Sequence variants of a nanobody against ribosomal protein S1

The starting design is a 123-residue nanobody (VHH) that the model cannot place on its target with any confidence. That target is ribosomal protein S1 from Enterobacterales, possibly just one domain of it.

Target sequence: MSGSGSFSSNSTSKFYACERLKFYTHIRSPNPLLAKKIKIGDILMVDLIEDSICAIFGGDIVGGITSEHYQNLFKCITGGTIYQASVCELNHGQIKVFVYSV

Starting nanobody: EVQLVESGGGVVQPGGSLRLSCAASGFTFRLYIMLWYRQAAGIERELIAAIDVFGDTEYVDSVKGRFTISRDNSENTMYLQMNSLRAEDTGLYYCARPRRGGRDLDSEDAFIWGQGTLVTVSS

Structure prediction before any mutation:
């Protein structure tokens, strides 16, 4: 704890365990041109575009993120937590990622 | 530009009630978690209540059962209904919005703040 006027006891992370939210999922509706450029180990940004959680590579939308964790991820992003998605598998245009907080 | 403006503070007797408002502009209100903080003189700001984008609420124990946070997304406004007020509730009340992409959610730089509205509970 820093002790310099921090919000450590009552921050949004106290109400939402956003640092613990991590999971594997497949990108929904992946952009086929970007899927050809993406390699295993690449890092995608995770952000809200309008009302949808999207994976982003080089500023371009790769596809959507949906999972059983969608509501918690949505809450955490809207609470200011940054997420990334590491590319784990590539199979005929299908992209499997690991989503985690940074 | 993003703005949060609190109102509704005032002087009230112990056991009384007040309703605070936080009028928001300059951003898509419905897509943000909104928070109330308070600050007594000489003390750090303390989080007291949060309302998420689905309308679910969280409270610290000291206000649970007495305070109610709510939001009206059509009016871009968050509210705090404060009942059974005590002298210990005296302080400056702030609404807050998280910054997206903040690196340290435990610091004041992780939020955008209003100017605050003063609540005085005096006997």
């Amino acid at each position: 704890m820093s002790g310099s006027g921090s919000f450590s006891s009552n921050s949004t992370s106290k109400f939402y365990a956003c640092e613990r939210l991590k999971f594997y999922t497949h990108i929904r509706s992946p952009n086929p041109l970007l899927a050809k450029k993406i390699k295993i180990g690449d890092i995608l940004m995770v952000d809200l575009i309008e009302d949808s959680i999207c994976a982003i590579f080089g500023g371009d939308i790769v596809g959507g993120i949906t999972s059983e964790h969608y509501q918690n991820l949505f809450k955490c992003i809207t609470g200011g937590t940054i997420y990334q998605a590491s590319v784990c598998e590539l199979n005929h245009g299908q992209i499997k990622v690991f989503v985690y907080s940074v | 530009e993003v703005q949060l403006v609190e109102s509704g503070g005032g002087v009230v007797q112990p056991g009384g009630s007040l309703r605070l408002s936080c009028a928001a502009s300059g951003f898509t209100f419905r897509l943000y978690i909104m928070l109330w903080y308070r600050q007594a003189a000489g003390i750090e700001r303390e989080l007291i209540a949060a309302i998420d984008v689905f309308g679910d609420t969280e409270y610290v124990d000291s206000v649970k059962g007495r305070f109610t946070i709510s939001r009206d997304n059509s009016e871009n406004t968050m509210y705090l209904q404060m009942n059974s007020l005590r002298a210990e509730d005296t302080g400056l009340y702030y609404c807050a919005r998280p910054r997206r992409g903040g690196r340290d959610l435990d610091s004041e730089d992780a939020f955008i703040w209003g100017q605050g509205t003063l609540v005085t509970v005096s006997s």

Every structure and outcome here comes from computation, with nothing measured in a lab. Numbering runs sequentially along each chain and follows no antibody scheme. Each round mutates the running best and is compared with it.

1. Y to F at position 32, in CDR1. Once this mutation is in place, the binder is predicted to bind more loosely. The ring stays and only its hydroxyl goes, but neither version has a reliable pose, so no contact explains the drop. The start remains the running best.

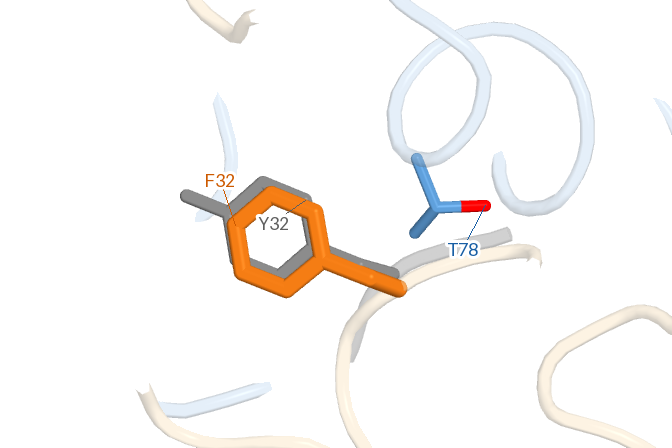
Y to F at position 32 near target T78, with the old side chain gray, the new one orange and target residues blue. The close-ups each come from a single predicted structure, whose polar contacts are dashed; a bond that most other predictions lack is treated as absent in the text.

2. I to V at position 33 (CDR1) and G to Y at position 101 (CDR3). This variant is expected to bind less tightly than the running best. One mutation trims a methyl group and the other puts a ring on a flexible loop. With the pose still unsettled, neither can be singled out, and both are dropped.

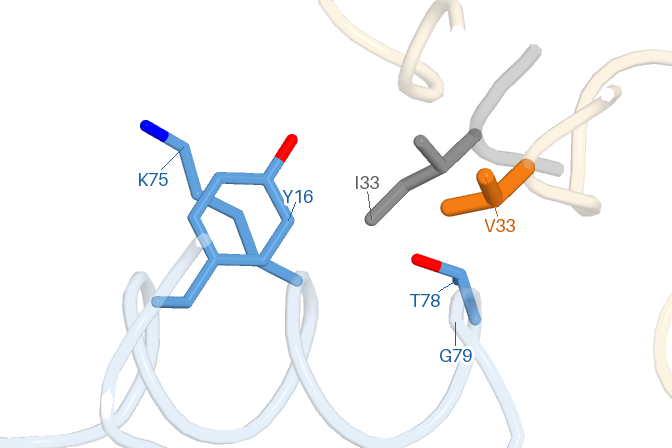
I to V at position 33, with target Y16, K75, T78 and G79.

3. For G to A at position 102, in CDR3, predicted binding is far higher. The nanobody now has a credible pose, although A102 only grazes target G80 and I82. So little contact hardly explains the gain; perhaps alanine restricts the backbone and favors a loop shape that fits. This becomes the running best.

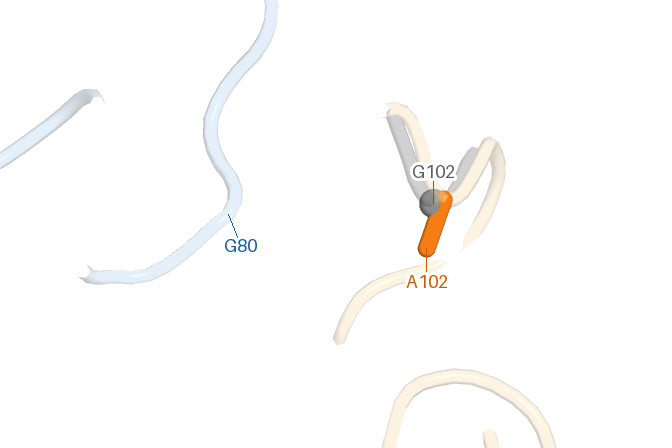
G to A at position 102, beside target G80.

4. L to K at position 35, in CDR1. With this change, the modelled binding is far looser. Leucine rests against target T12, whereas the lysine variant has no dependable placement. A likely reason is the cost of burying a charge where a nonpolar side chain sits. Leucine stays.

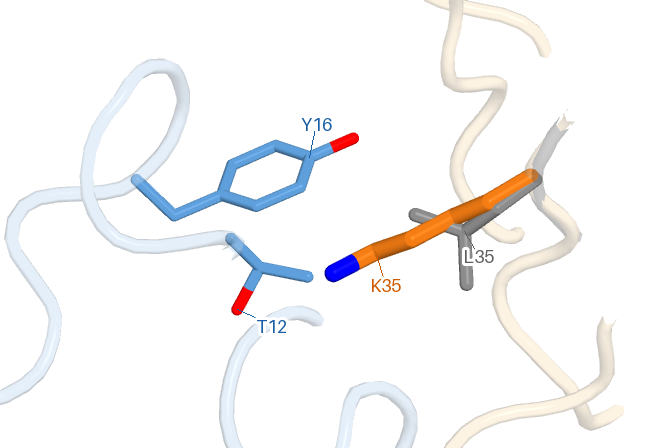
L to K at position 35, overlaid on the earlier pose, with target T12 and Y16.

5. F to E at position 54, in CDR2. The variant is predicted to bind far less tightly than the running best. Phenylalanine lies against Q71 and F74 on a target helix, and with glutamate the pose becomes uncertain. A carboxylate is presumably a poor substitute for a ring next to target F74, and the mutation is discarded.

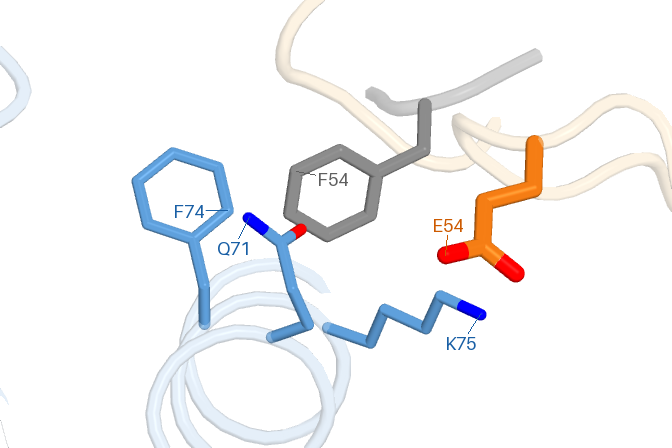
F to E at position 54, with target Q71, F74 and K75.

6. For F to H at position 54, computed binding is far lower. Histidine offers target Q71 and F74 a flat ring, but a smaller, more polar one, and again the model cannot settle on a pose. This suggests the patch needs hydrophobic surface as well as a ring shape. Phenylalanine stays.

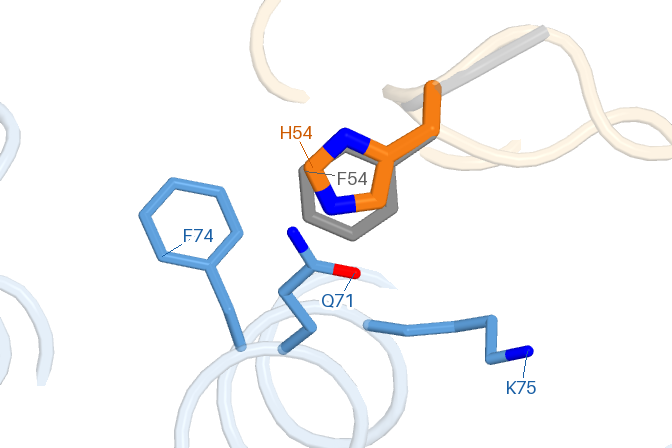
F to H at position 54, overlaid on the earlier pose, with target Q71, F74 and K75.

7. P to T at position 98, in CDR3. Once threonine is in, the binder is expected to hold more loosely. It keeps proline's contact with target G79 and adds a hydrogen bond to that residue's backbone. However, binder I33 loses its backbone hydrogen bond with target T78, and binder Y37 shifts its packing from target N10 to F7. Proline's rigidity may keep these contacts aligned, and it is retained.

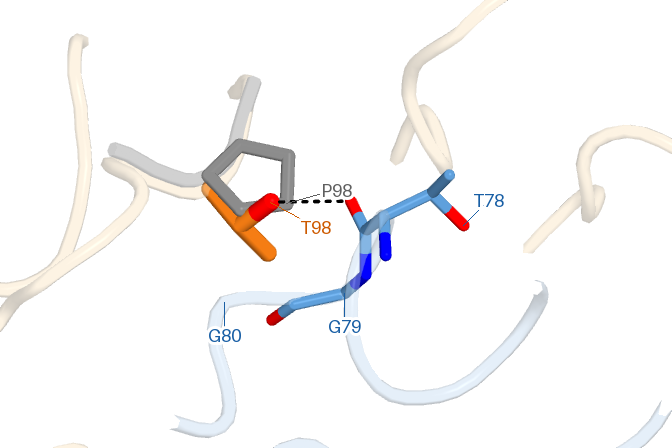
P to T at position 98, with target T78, G79 and G80.

8. E to W at position 58 (CDR2) and G to I at position 101. This pair is modelled as binding far less tightly than the running best. Beforehand, E58 lies against target F15 and Y16 while G101 skims target G80 and I82; afterwards, no pose is trustworthy. Added bulk at either site could be responsible. Neither mutation is kept.

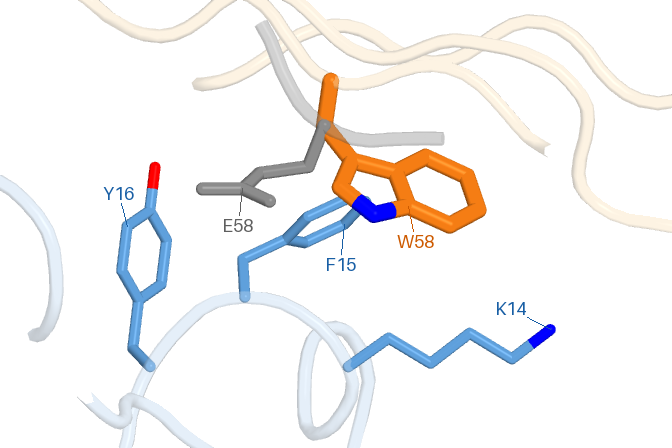
E to W at position 58, with target K14, F15 and Y16.

9. For G to R at position 101, predicted binding is higher. Where glycine makes only glancing contact, arginine packs against target I82, and binder residues 101 and 102 both form backbone hydrogen bonds with target G80. This firmer anchoring of CDR3 seems to outweigh three losses: binder I33's bond to target T78, binder L105's contact with target T81, and binder D106's with target S8. The mutation is carried forward.

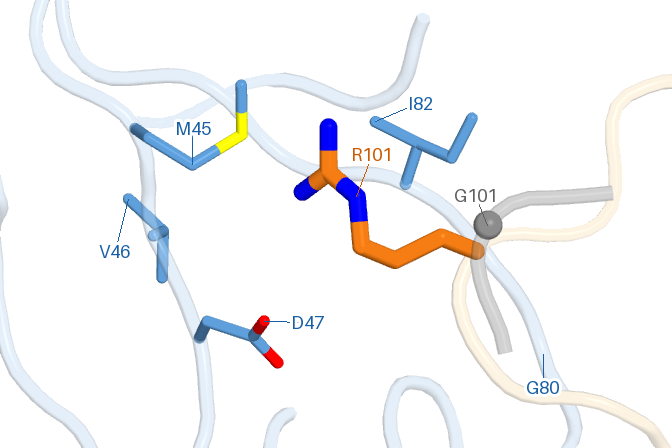
G to R at position 101, with target D47, G80 and I82.

10. R to K at position 99 and R to Y at position 101, both in CDR3. With the two in place, the computed binding is looser. Lysine, like arginine, only brushes target G80. Y101 keeps contact with target I82 and hydrogen-bonds to target D47, but the backbone bonds from positions 101 and 102 to target G80 disappear. That points toward the tyrosine, though this round does not isolate it. The running best is unchanged.

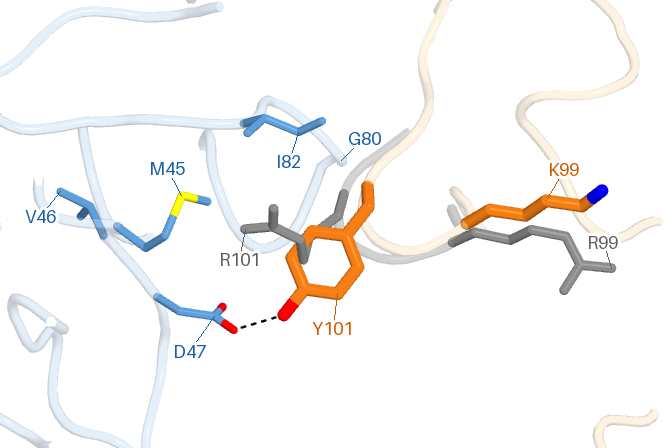
R to Y at position 101 and R to K at position 99, with target D47, G80 and I82.

11. V to K at position 53 (CDR2) and R to K at position 101. The variant is expected to bind far less tightly than the running best. V53 normally sits against target F74 and T78, and R101 against target G80 and I82, but the double mutant cannot be placed reliably. A charge on valine's largely nonpolar patch is a plausible cause, although losing arginine may also matter. Both are dropped.

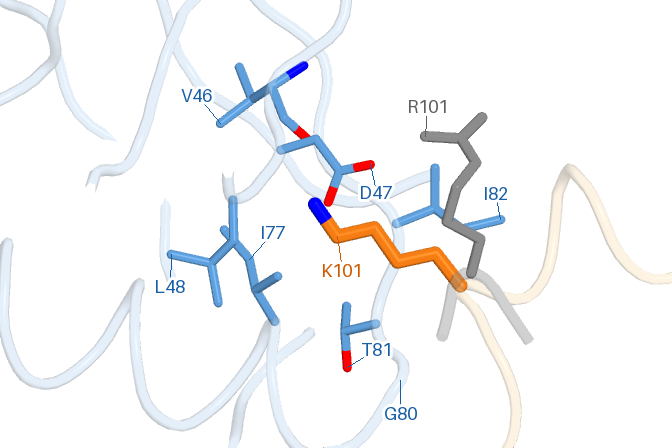
R to K at position 101, overlaid on the earlier pose, with target D47, G80 and I82.

12. For R to K at position 99 with F to Y at position 111, both in CDR3, modelled binding is higher. K99 still hardly reaches target G80. Y111 keeps the ring's contact with target T12, adds packing against target F7, and hydrogen-bonds to the T12 backbone, presumably through its new hydroxyl. Elsewhere, binder I33 regains its bond with target T78, binder L47 gains a backbone hydrogen bond to target N10, and binder V60 meets target K14. The contacts suggest tyrosine does more, but the credit belongs to the pair, and both are carried forward.

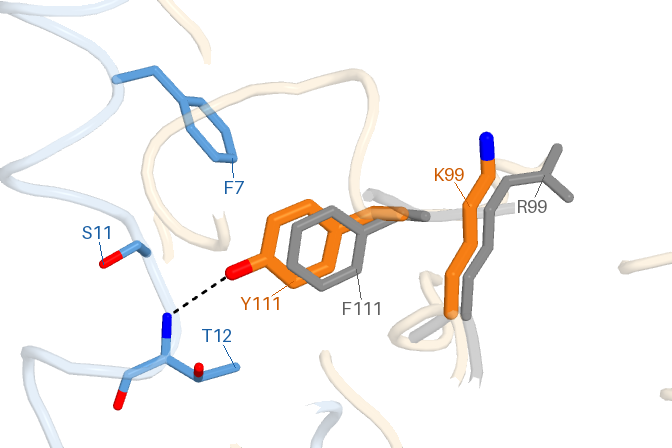
F to Y at position 111 and R to K at position 99, with target F7, S11 and T12.

13. L to Y at position 35 and R to Y at position 101. Once both are made, the binder is predicted to bind far more loosely. In the running best, R101 now forms a salt bridge with target D47; tyrosine replaces this with a hydrogen bond and loses target I82. Y35 reaches target Y16 as well as T12, but binder framework residues R45 and L47 lose their backbone bonds to target N10, perhaps because the larger ring pushes that face away. A new salt bridge from binder R100 to target D47 does not rescue the pair, which is discarded.

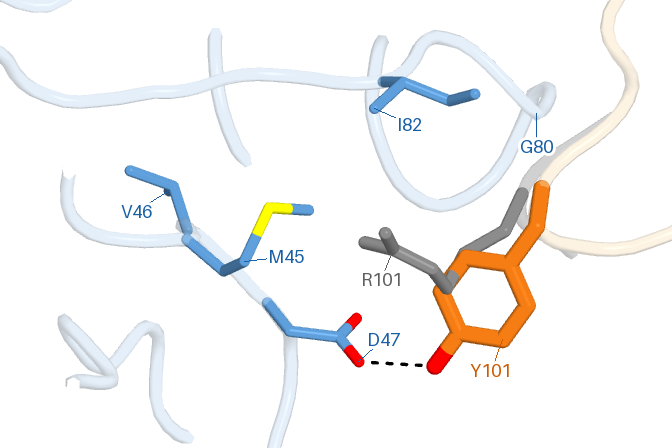
R to Y at position 101, with target D47, G80 and I82.

14. F to I at position 54 and D to R at position 106 (CDR3). This variant is computed to bind far less tightly than the running best. F54 contacts target Q71 and F74, while D106 touches target S8 and hydrogen-bonds to target S11. With both replaced, the pose is unresolved. Losing the flat ring, reversing the charge, or both could explain it, and neither change is kept.

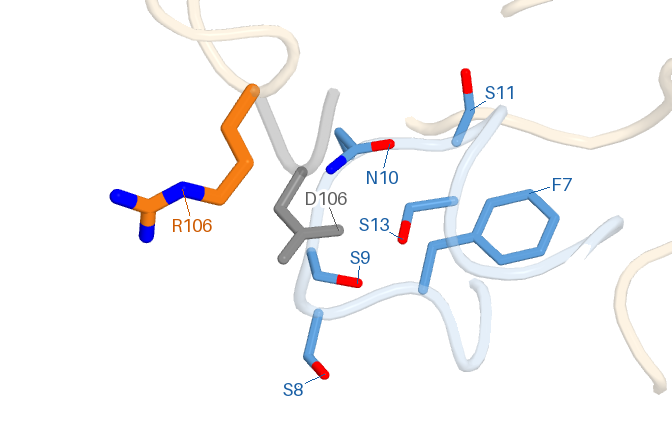
D to R at position 106, with target F7, S8, N10 and S11.

15. For E to Y at position 58, predicted binding is far lower. Tyrosine keeps the packing against target F15 and Y16 and even adds a hydrogen bond to target K75. Yet binder A50 loses target Y16, binder Y37 loses target F7, and binder I33 loses its bond with target T78. The ring may fit only by displacing its neighbors. Glutamate stays.

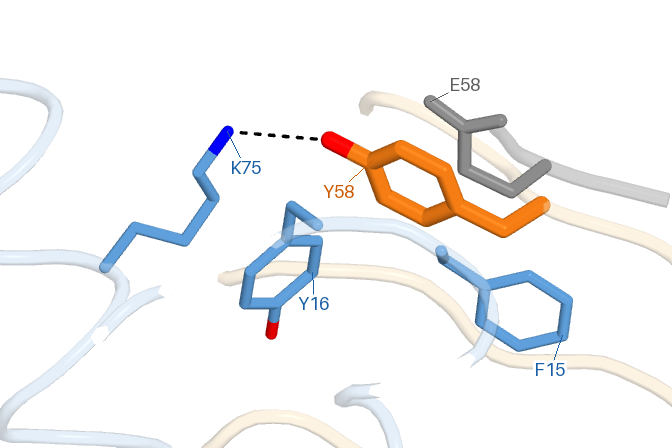
E to Y at position 58, with target F15, Y16 and K75.

16. F to S at position 54. With serine there, the binder is expected to bind far more loosely. No convincing pose remains, probably because a small polar side chain cannot cover target Q71 and F74 as phenylalanine does. The running best stands.

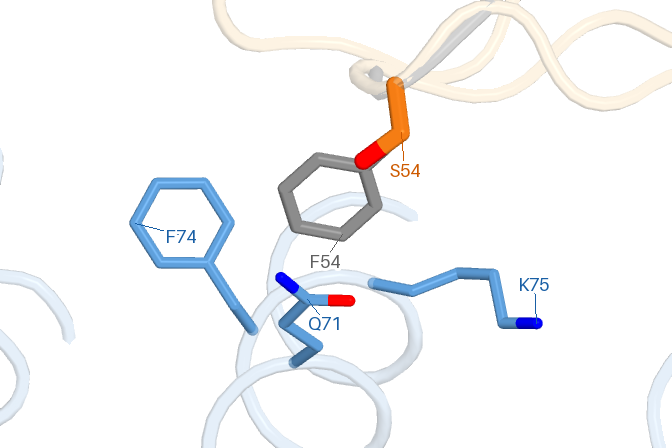
F to S at position 54, overlaid on the earlier pose, with target Q71, F74 and K75.

17. I to Q at position 33. The variant is predicted to bind far less tightly than the running best. Isoleucine nestles among target Y16, K75, T78 and G79, with a backbone hydrogen bond to T78, so it bridges two stretches of the target. With glutamine the placement becomes uncertain, suggesting that a flexible polar side chain cannot fill that role. The mutation is dropped.

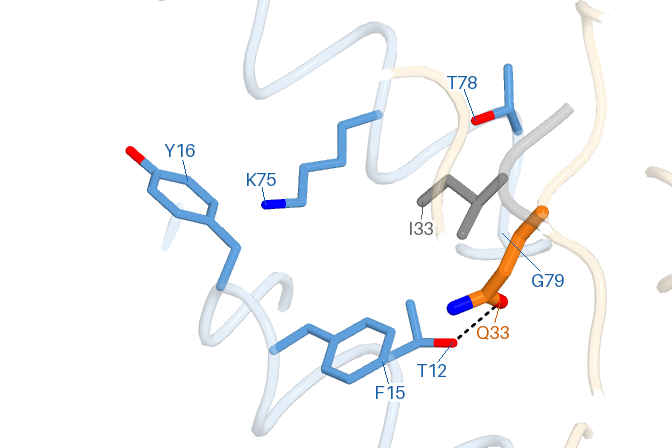
I to Q at position 33, with target Y16, K75, T78 and G79.

The best design overall is the one from round 12, carrying R to K at position 99, G to R at position 101, G to A at position 102 and F to Y at position 111. It has a confidently modelled interface and is predicted to bind far better than the start.

Final nanobody: EVQLVESGGGVVQPGGSLRLSCAASGFTFRLYIMLWYRQAAGIERELIAAIDVFGDTEYVDSVKGRFTISRDNSENTMYLQMNSLRAEDTGLYYCARPKRRARDLDSEDAYIWGQGTLVTVSS

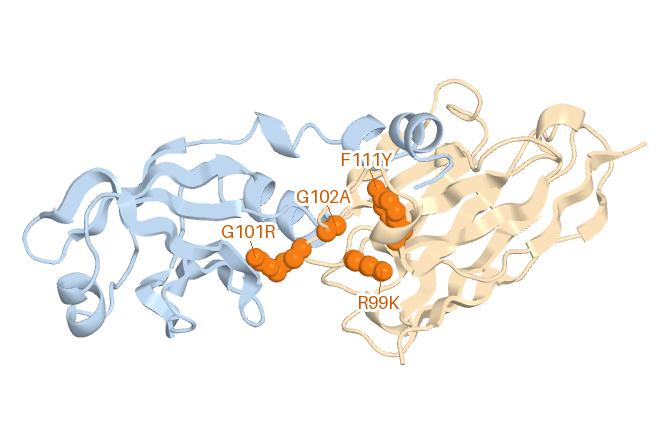
The final complex, with the target pale blue, the binder pale orange and side chains that differ from the start as orange spheres.

So what does this target want? The predictions favor nonpolar packing from CDR1 and CDR2: binder I33 between target Y16 and T78, L35 on target T12, and V53 and F54 around target F74. Position 54 has the clearest evidence, since glutamate, histidine and serine each fare far worse on their own. The binder's framework contributes too, with Y37, R45 and L47 hydrogen-bonding to target N10.

In CDR3, the predictions favor proline at 98, alanine over glycine at 102, and arginine at 101, long enough to lie along target I82 and pair with target D47. Tyrosine at 111, tested only alongside lysine at 99, supplies both a ring for target F7 and a hydrogen bond to target T12.

They disfavor charged or polar replacements at the nonpolar positions and a large aromatic at 58. Be wary, too, of judging a mutation by one new hydrogen bond: threonine at 98 and tyrosine at 58 each gain one, yet lose contacts elsewhere and are predicted to bind more weakly.